Client: The target is a bacterial DUF3842 domain-containing protein.

Target sequence: MKIAVIDGQGGGIGRVIVEKLRNELGQSCSIIALGTNAVASSMMLKAGANEGASGENAVTYSLKRADIIAGSVAILAANSYSGELTPRMAEAIASSEAIKILIPLNRCGIEISGANDEPLPIQVDHLVNRVKNIYDRISSSPSF

Starting binder sequence: DEEEEEMRERNKLALELFKEFKKAGIKIYGLDENVTTDEKIEKLQKAYDNGEDFSKYDIFLRNN

Predicted complex (target, then binder):
């Protein structure tokens, strides 16, 4: 199972996601750190990702290998992260067949009805638990 | 302006991180594949010195 964690700017949110994913899933999960800039991908790689990529084509190419896409809901919005997330990136993320597990941060003009205003660490814990549930289900599935 | 200063700061930090990654054995791909990691980092340093924003370059990092 391959998990793409996508973030921008300084990679702060993505770093926390990667750290907690690595702590909960151990060495057996493959984490691809995708940054809207080179610092974001690098900080996530340092936090425990197996690979990193930045650049419009590199991110779009790497998304094809992901089973799960994790990050802020802002990664679905064209020109989010002060324009660092290009329209091509947003389209590639949204059209991916990967399961999107997203933190509903209220920083990009996106509000999700029914979402709580929980602190970021709790929001990340929810994301990690959802990923773990999917991971456990896939790992126990018989192969024919 | 503020956007240009932020871009310069990010590119500078990225260069420092790439040097750290090289020491850790992490490979940099996506630039000229006929050059060493040191030569790739030197190319990015030159781009930074010339005021270019290399955050838009296609860069892959792999721990092989």
């Amino acid at each position: 199972m391959k998990i793409a964690v996508i973030d921008g700017q300084g990679g702060g949110i993505g770093r926390v996601i990667v750290e907690k994913l690595r702590n909960e899933l151990g060495q057996s999960c493959s984490i691809i750190a995708l940054g809207t800039n080179a610092v974001a991908s690098s900080m996530m790689l340092k936090a425990g990702a197996n690979e990193g990529a930045s650049g419009e084509n590199a991110v779009t190419y790497s998304l094809k290998r992901a089973d799960i896409i994790a990050g802020s809901v802002a990664i679905l919005a064209a020109n989010s992260y002060s324009g660092e997330l290009t329209p091509r990136m947003a389209e590639a993320i949204a059209s991916s067949e990967a399961i999107k597990i997203l933190i509903p941060l209220n920083r990009c003009g996106i509000e999700i009805s029914g979402a709580n205003d929980e602190p970021l660490p709790i929001q990340v814990d929810h994301l990690v638990n959802r990923v773990k549930n999917i991971y456990d289900r896939i790992s126990s599935s018989p192969s024919f | 302006d503020e956007e240009e200063e932020e871009m310069r700061e990010r590119n500078k930090l990225a260069l420092e991180l790439f040097k750290e990654f090289k020491k850790a054995g992490i490979k940099i791909y996506g630039l000229d594949e006929n050059v060493t990691t040191d030569e790739k980092i030197e190319k990015l340093q030159k781009a930074y010195d010339n005021g270019e924003d290399f955050s838009k370059y296609d860069i892959f990092l792999r721990n092989n």

Consultant: All the structures and binding effects discussed here are computed predictions rather than measurements.

Client: In the first trial, is the binder's Leu17Lys with Tyr57Asp a neutral change for binding?

Consultant: Yes, it is predicted to be about neutral, so the starting binder remains the parent sequence. Leu17, in the first helix, rests against target Ser42 and Met43. Lysine keeps only Ser42 and brings a positive charge near target Lys46. Loop residue 57 just grazes the target either way, and binder Ser55 loses target Asn37. The contacts don't explain why these drawbacks cost so little.

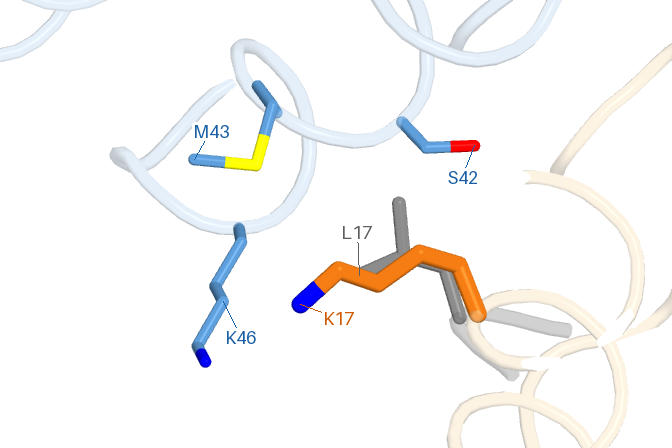
Leu17Lys, with the old side chain gray, the new one orange, and target Ser42, Met43 and Lys46 blue. Each close-up shows one of several predicted models, with close polar atoms joined by dashes; the text counts only contacts that most of the models share.

Client: Does Phe21Leu bind more tightly or more loosely than the parent sequence?

Consultant: More tightly, by prediction, and it is carried forward. On the first helix, leucine keeps phenylalanine's packing against target Ser42 and Leu45 but gives up Lys46. Meanwhile, binder Leu17 gains target Val39, and binder Leu61 gains target Ser42. The smaller hydrophobic side chain may let its neighbors settle closer.

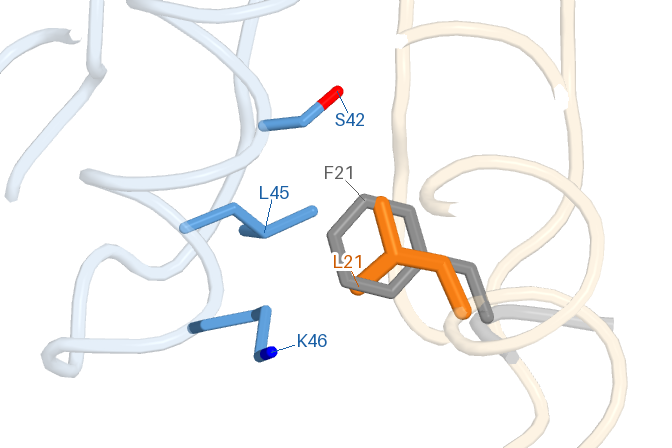
Phe21Leu beside target Ser42, Leu45 and Lys46.

Client: Describe the change in predicted affinity from Ala14Met with Leu61Thr.

Consultant: Predicted affinity falls steeply, and both are dropped. In the parent sequence, helix residue Ala14 skims target Ala38 and Val39. Leu61, on the second strand, contacts target Ser42 and Leu45 and pairs its backbone with Gly52. The variant has no reliable bound model, so crowding at 14 and lost hydrophobic packing at 61 are only possibilities.

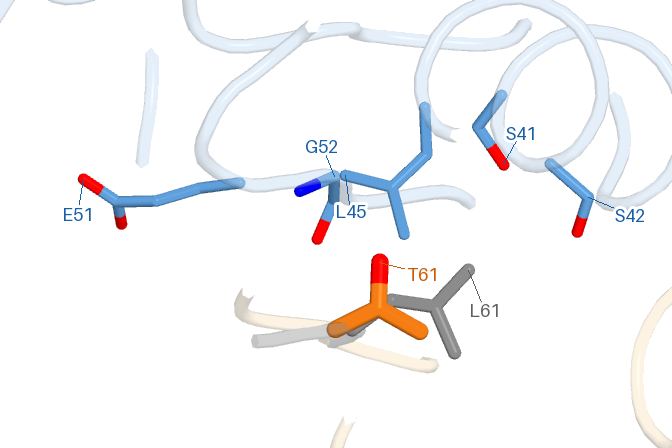
Leu61Thr beside target Ser42, Leu45 and Gly52.

Client: What's the binding verdict on Ala14Phe with Phe60Trp?

Consultant: Unfavorable: much weaker predicted binding. Phe14 presses on target Ala38, which binder Phe18 stops touching. On the second strand, Trp60 keeps target Ala58 but trades Tyr61 for Ala53. Binder Ser55 gains a backbone hydrogen bond to target Ala38. The added bulk may shift the fit, though neither mutation can be blamed alone.

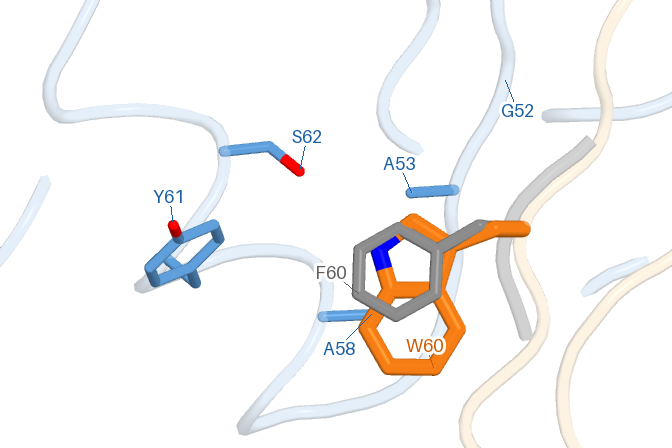
Phe60Trp beside target Ala53, Ala58 and Tyr61.

Client: I only have budget for variants that improve binding. Does Arg10Thr with Ala14Met qualify?

Consultant: It doesn't; modelled binding drops sharply. Helix residue Arg10 lies against target Asn37 and Val39 and forms a salt bridge with Glu84, whereas the short, neutral threonine only brushes Val39. Met14 gains packing against target Ala38 and Val39. Farther away, binder Asp58 loses a hydrogen bond to target Asn57, and binder Phe60 shifts from target Tyr61 to Ala53. Lost charge pairing and added bulk could both contribute.

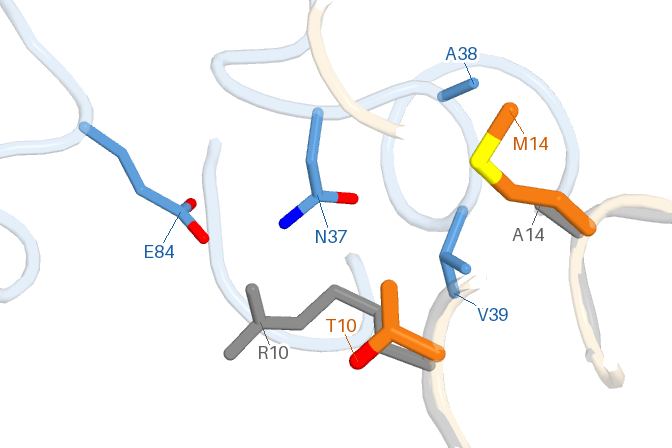
Arg10Thr and Ala14Met beside target Asn37, Ala38, Val39 and Glu84.

Client: Is the Asn63Lys variant a weaker or stronger partner for the target?

Consultant: Apparently neither, in the predictions, so the parent sequence stands. Either side chain at this loop position hardly reaches target Asn50. Binder Leu61 loses target Ser42 without evident cost.

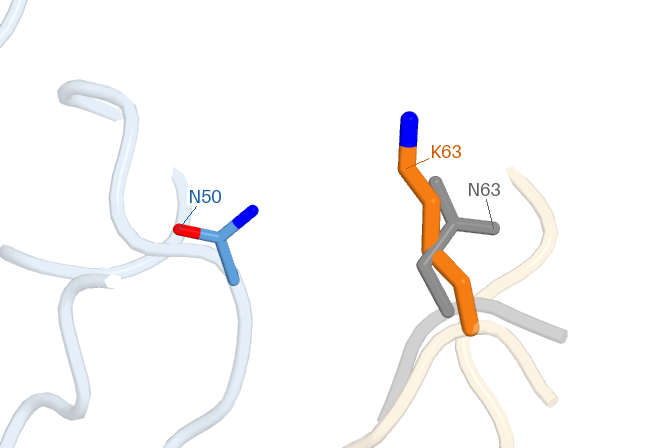
Asn63Lys beside target Asn50.

Client: Is Ile59Met neutral as far as binding goes?

Consultant: Yes, it is computed to be about neutral and is not kept. Both residues make the same backbone hydrogen bond from the second strand to target Ser54, which probably explains why the side chain matters little. Binder Leu61 again loses target Ser42.

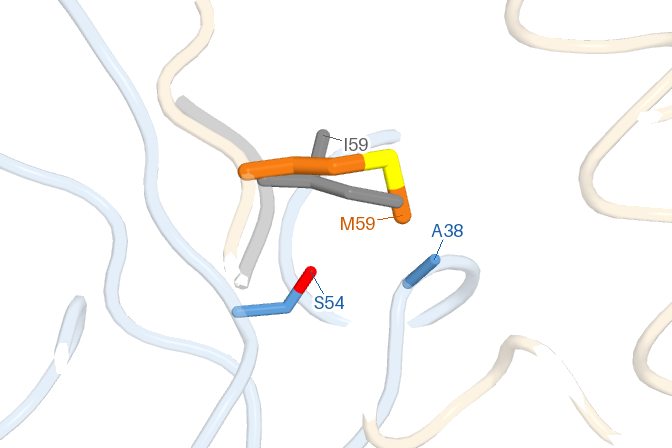
Ile59Met beside target Ala38 and Ser54.

Client: Does Ala14Val with Leu17Val bind more tightly or more loosely than the parent sequence?

Consultant: Far more loosely, the prediction says, with no dependable placement on the target. In the parent sequence, Leu17 spans target Val39, Ser42 and Met43. Valine has less reach than leucine, is bulkier than alanine, and suits helices less well than either. Any of these might matter.

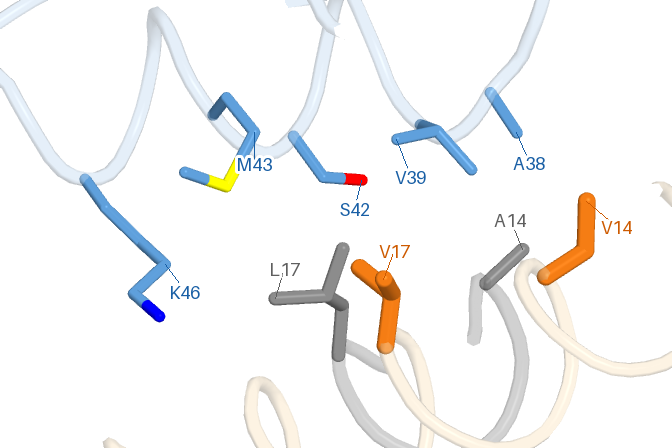
Ala14Val and Leu17Val beside target Ala38, Val39, Ser42 and Met43.

Client: How does predicted affinity change with Phe18Asn and Arg62Pro?

Consultant: It falls a long way, and the bound arrangement is uncertain. In the parent sequence, helix residue Phe18 covers target Ala38, and strand residue Arg62 forms a salt bridge with target Glu51. Asparagine removes a hydrophobic ring, while proline removes the charge and may distort the strand. This trial cannot separate those effects.

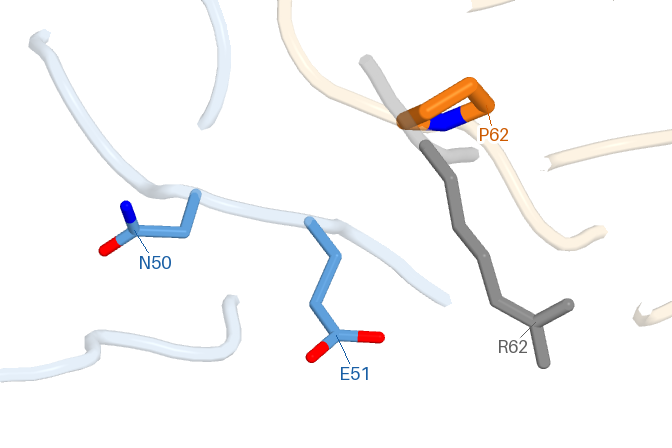
Arg62Pro beside target Asn50 and Glu51.

Client: What's the verdict on Phe60Lys?

Consultant: Unfavorable: weaker predicted binding. Lysine retains target Ala58 but loses Tyr61, although binder Arg62 adds packing against target Glu51. A flexible, charged chain may cover the nonpolar surface at Ala58 less well than the phenyl ring does.

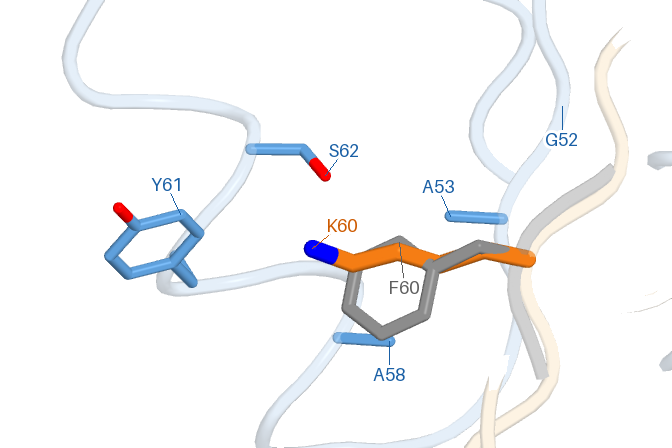
Phe60Lys beside target Ala53, Ala58 and Tyr61.

Client: Does Ser55Asn with Phe60Tyr qualify for my budget?

Consultant: It qualifies; predicted binding goes up, and both mutations join the parent sequence. Loop residue Ser55 scarcely meets target Thr36 and Asn37. The longer asparagine packs against Asn37 and hydrogen-bonds to target Glu84 and the Thr36 backbone. Tyr60 keeps a ring on target Ala58 but loses Tyr61, so that contact seems dispensable. The new hydrogen bonds are a plausible source of the gain, but neither mutation is tested alone.

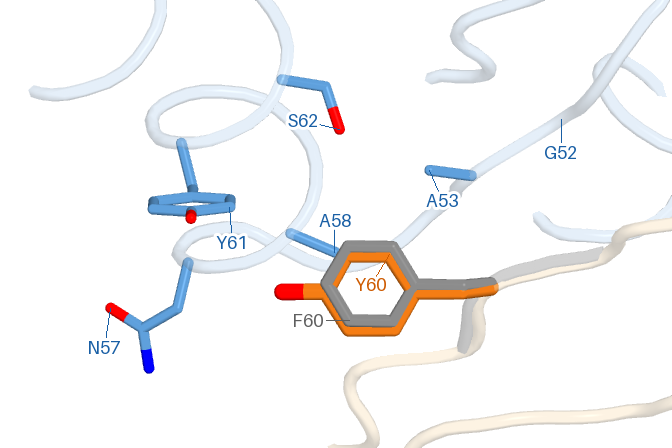
Phe60Tyr beside target Asn57, Ala58 and Tyr61.

Client: Is the Arg10Trp variant a weaker or stronger partner?

Consultant: Weaker, it appears from the prediction. Tryptophan keeps target Val39 and reaches Gln9 and Gly10, but gives up Asn37 and the Glu84 salt bridge. Binder Asp58 gains target Gly55. The extra packing seemingly cannot replace the charge pair.

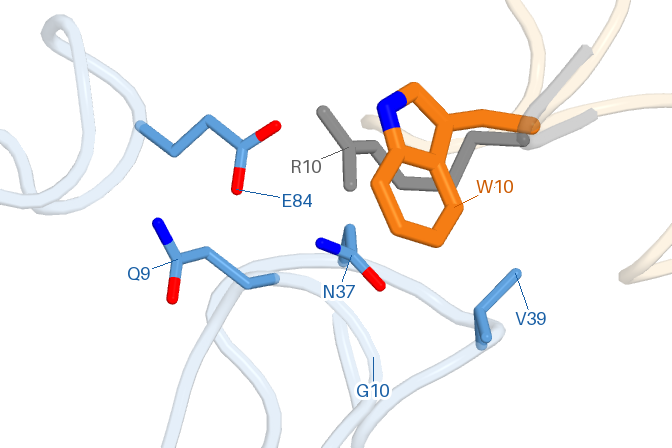
Arg10Trp beside target Gln9, Gly10, Val39 and Glu84.

Client: Is Ala14Lys a neutral change?

Consultant: No, it is predicted to be severely detrimental, and no trustworthy complex emerges. Here the mutation at 14 stands alone. Since the methionine, phenylalanine and valine variants also fare badly, alanine's light contact with target Ala38 and Val39 probably reflects a space too tight for anything larger.

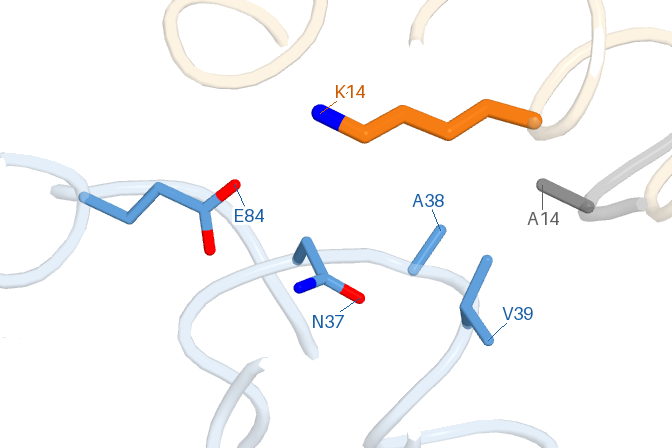
Ala14Lys beside target Asn37, Ala38, Val39 and Glu84.

Client: Does Leu21Trp with Tyr60Val bind more tightly or more loosely?

Consultant: Much more loosely, as modelled. Trp21 keeps target Ser42 and Leu45, adds Lys46 and hydrogen-bonds to Ser42, but binder Ile26 loses target Leu45. Val60 only skims target Ala58, where tyrosine packs. Binder Asp58 gains target Gly55, while binder Arg62 ends up near the like-charged target Arg65. Too much bulk at 21, too little at 60, or both could be responsible.

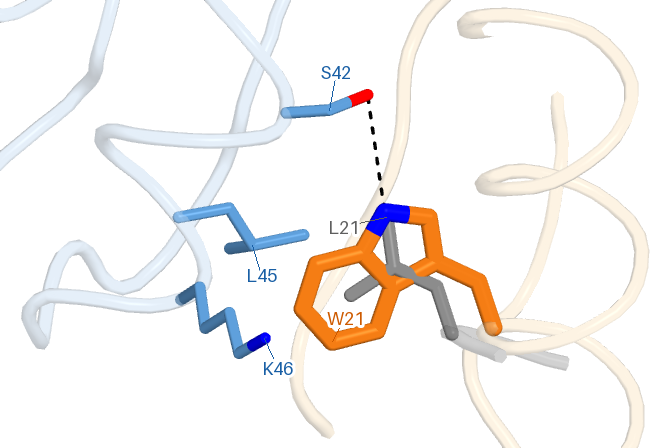
Leu21Trp beside target Ser42, Leu45 and Lys46.

Client: Describe the effect of Asn63Lys on the current parent sequence.

Consultant: Predicted affinity holds steady, and the mutation is not kept. Asn63 has no stable target contact and lysine merely grazes target Asn50, suggesting a position at the fringe of the interface.

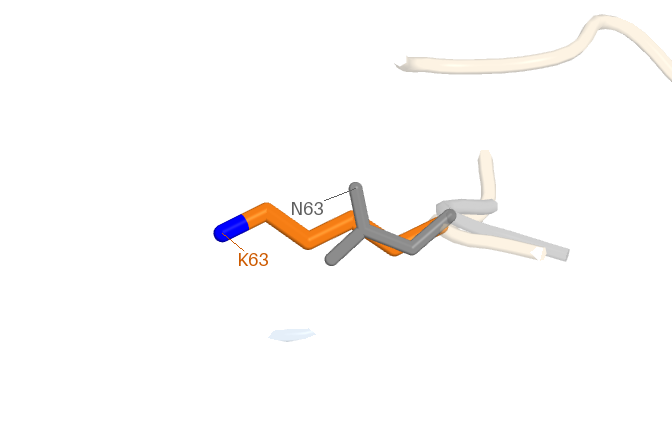
Asn63Lys, with no target residue close enough to be drawn.

Client: What's the binding verdict on Ile26Met with Asn55Tyr?

Consultant: Unfavorable: far weaker predicted binding. Loop residue 26 touches target Leu45 either way. Tyr55 lies against target Asn37 and Glu84 but lacks asparagine's hydrogen bonds. Binder Arg10 also loses target Asn37 and Val39, and binder Leu61 loses target Ser42. The ring may displace Arg10, though Met26 could contribute to the loss.

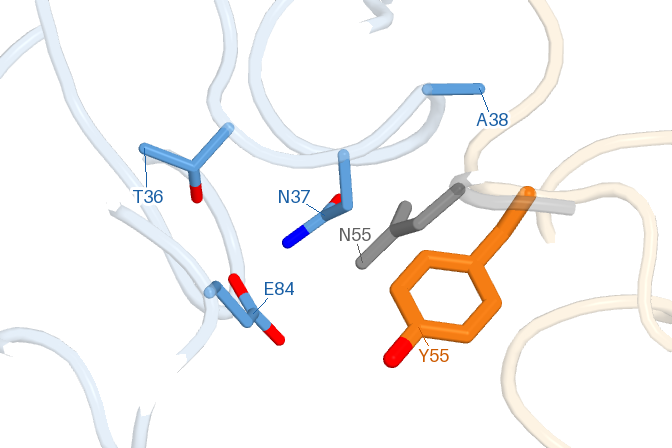
Asn55Tyr beside target Thr36, Asn37, Ala38 and Glu84.

Client: Which design is best overall?

Consultant: The one carrying Phe21Leu, Ser55Asn and Phe60Tyr, which has a confidently modelled interface and is predicted to bind far better than the start.

Final sequence: DEEEEEMRERNKLALELFKELKKAGIKIYGLDENVTTDEKIEKLQKAYDNGEDFNKYDIYLRNN

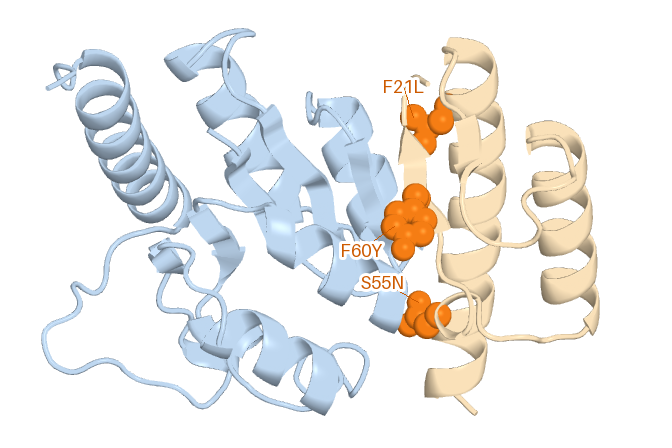
The final complex, with the target pale blue, the binder pale orange, and side chains that differ from the start as orange spheres.

Client: What does this target want from a binder?

Consultant: The predictions favor moderately sized hydrophobic side chains, the binder's Leu13, Leu17, Leu21, Ile26 and Leu61, along the target helix bearing Val39, Ser42, Met43 and Leu45. Beside target Ala38, they favor Phe18 and a small residue at 14.

Binder residues 59 and 61 pair their backbones with target Ser54 and Gly52, with phenylalanine or tyrosine at 60 over target Ala58. Polar contacts complete the modelled interface: binder Arg10 and Asn55 with target Glu84, binder Glu20 with target Lys46, and binder Asp58 with the target backbone from Glu56 to Ala58.

The predictions argue against enlarging Ala14, removing Arg10's charge, or putting lysine at 60. Paired mutations also cast doubt on large rings at 21 and 55, threonine at 61 and proline at 62.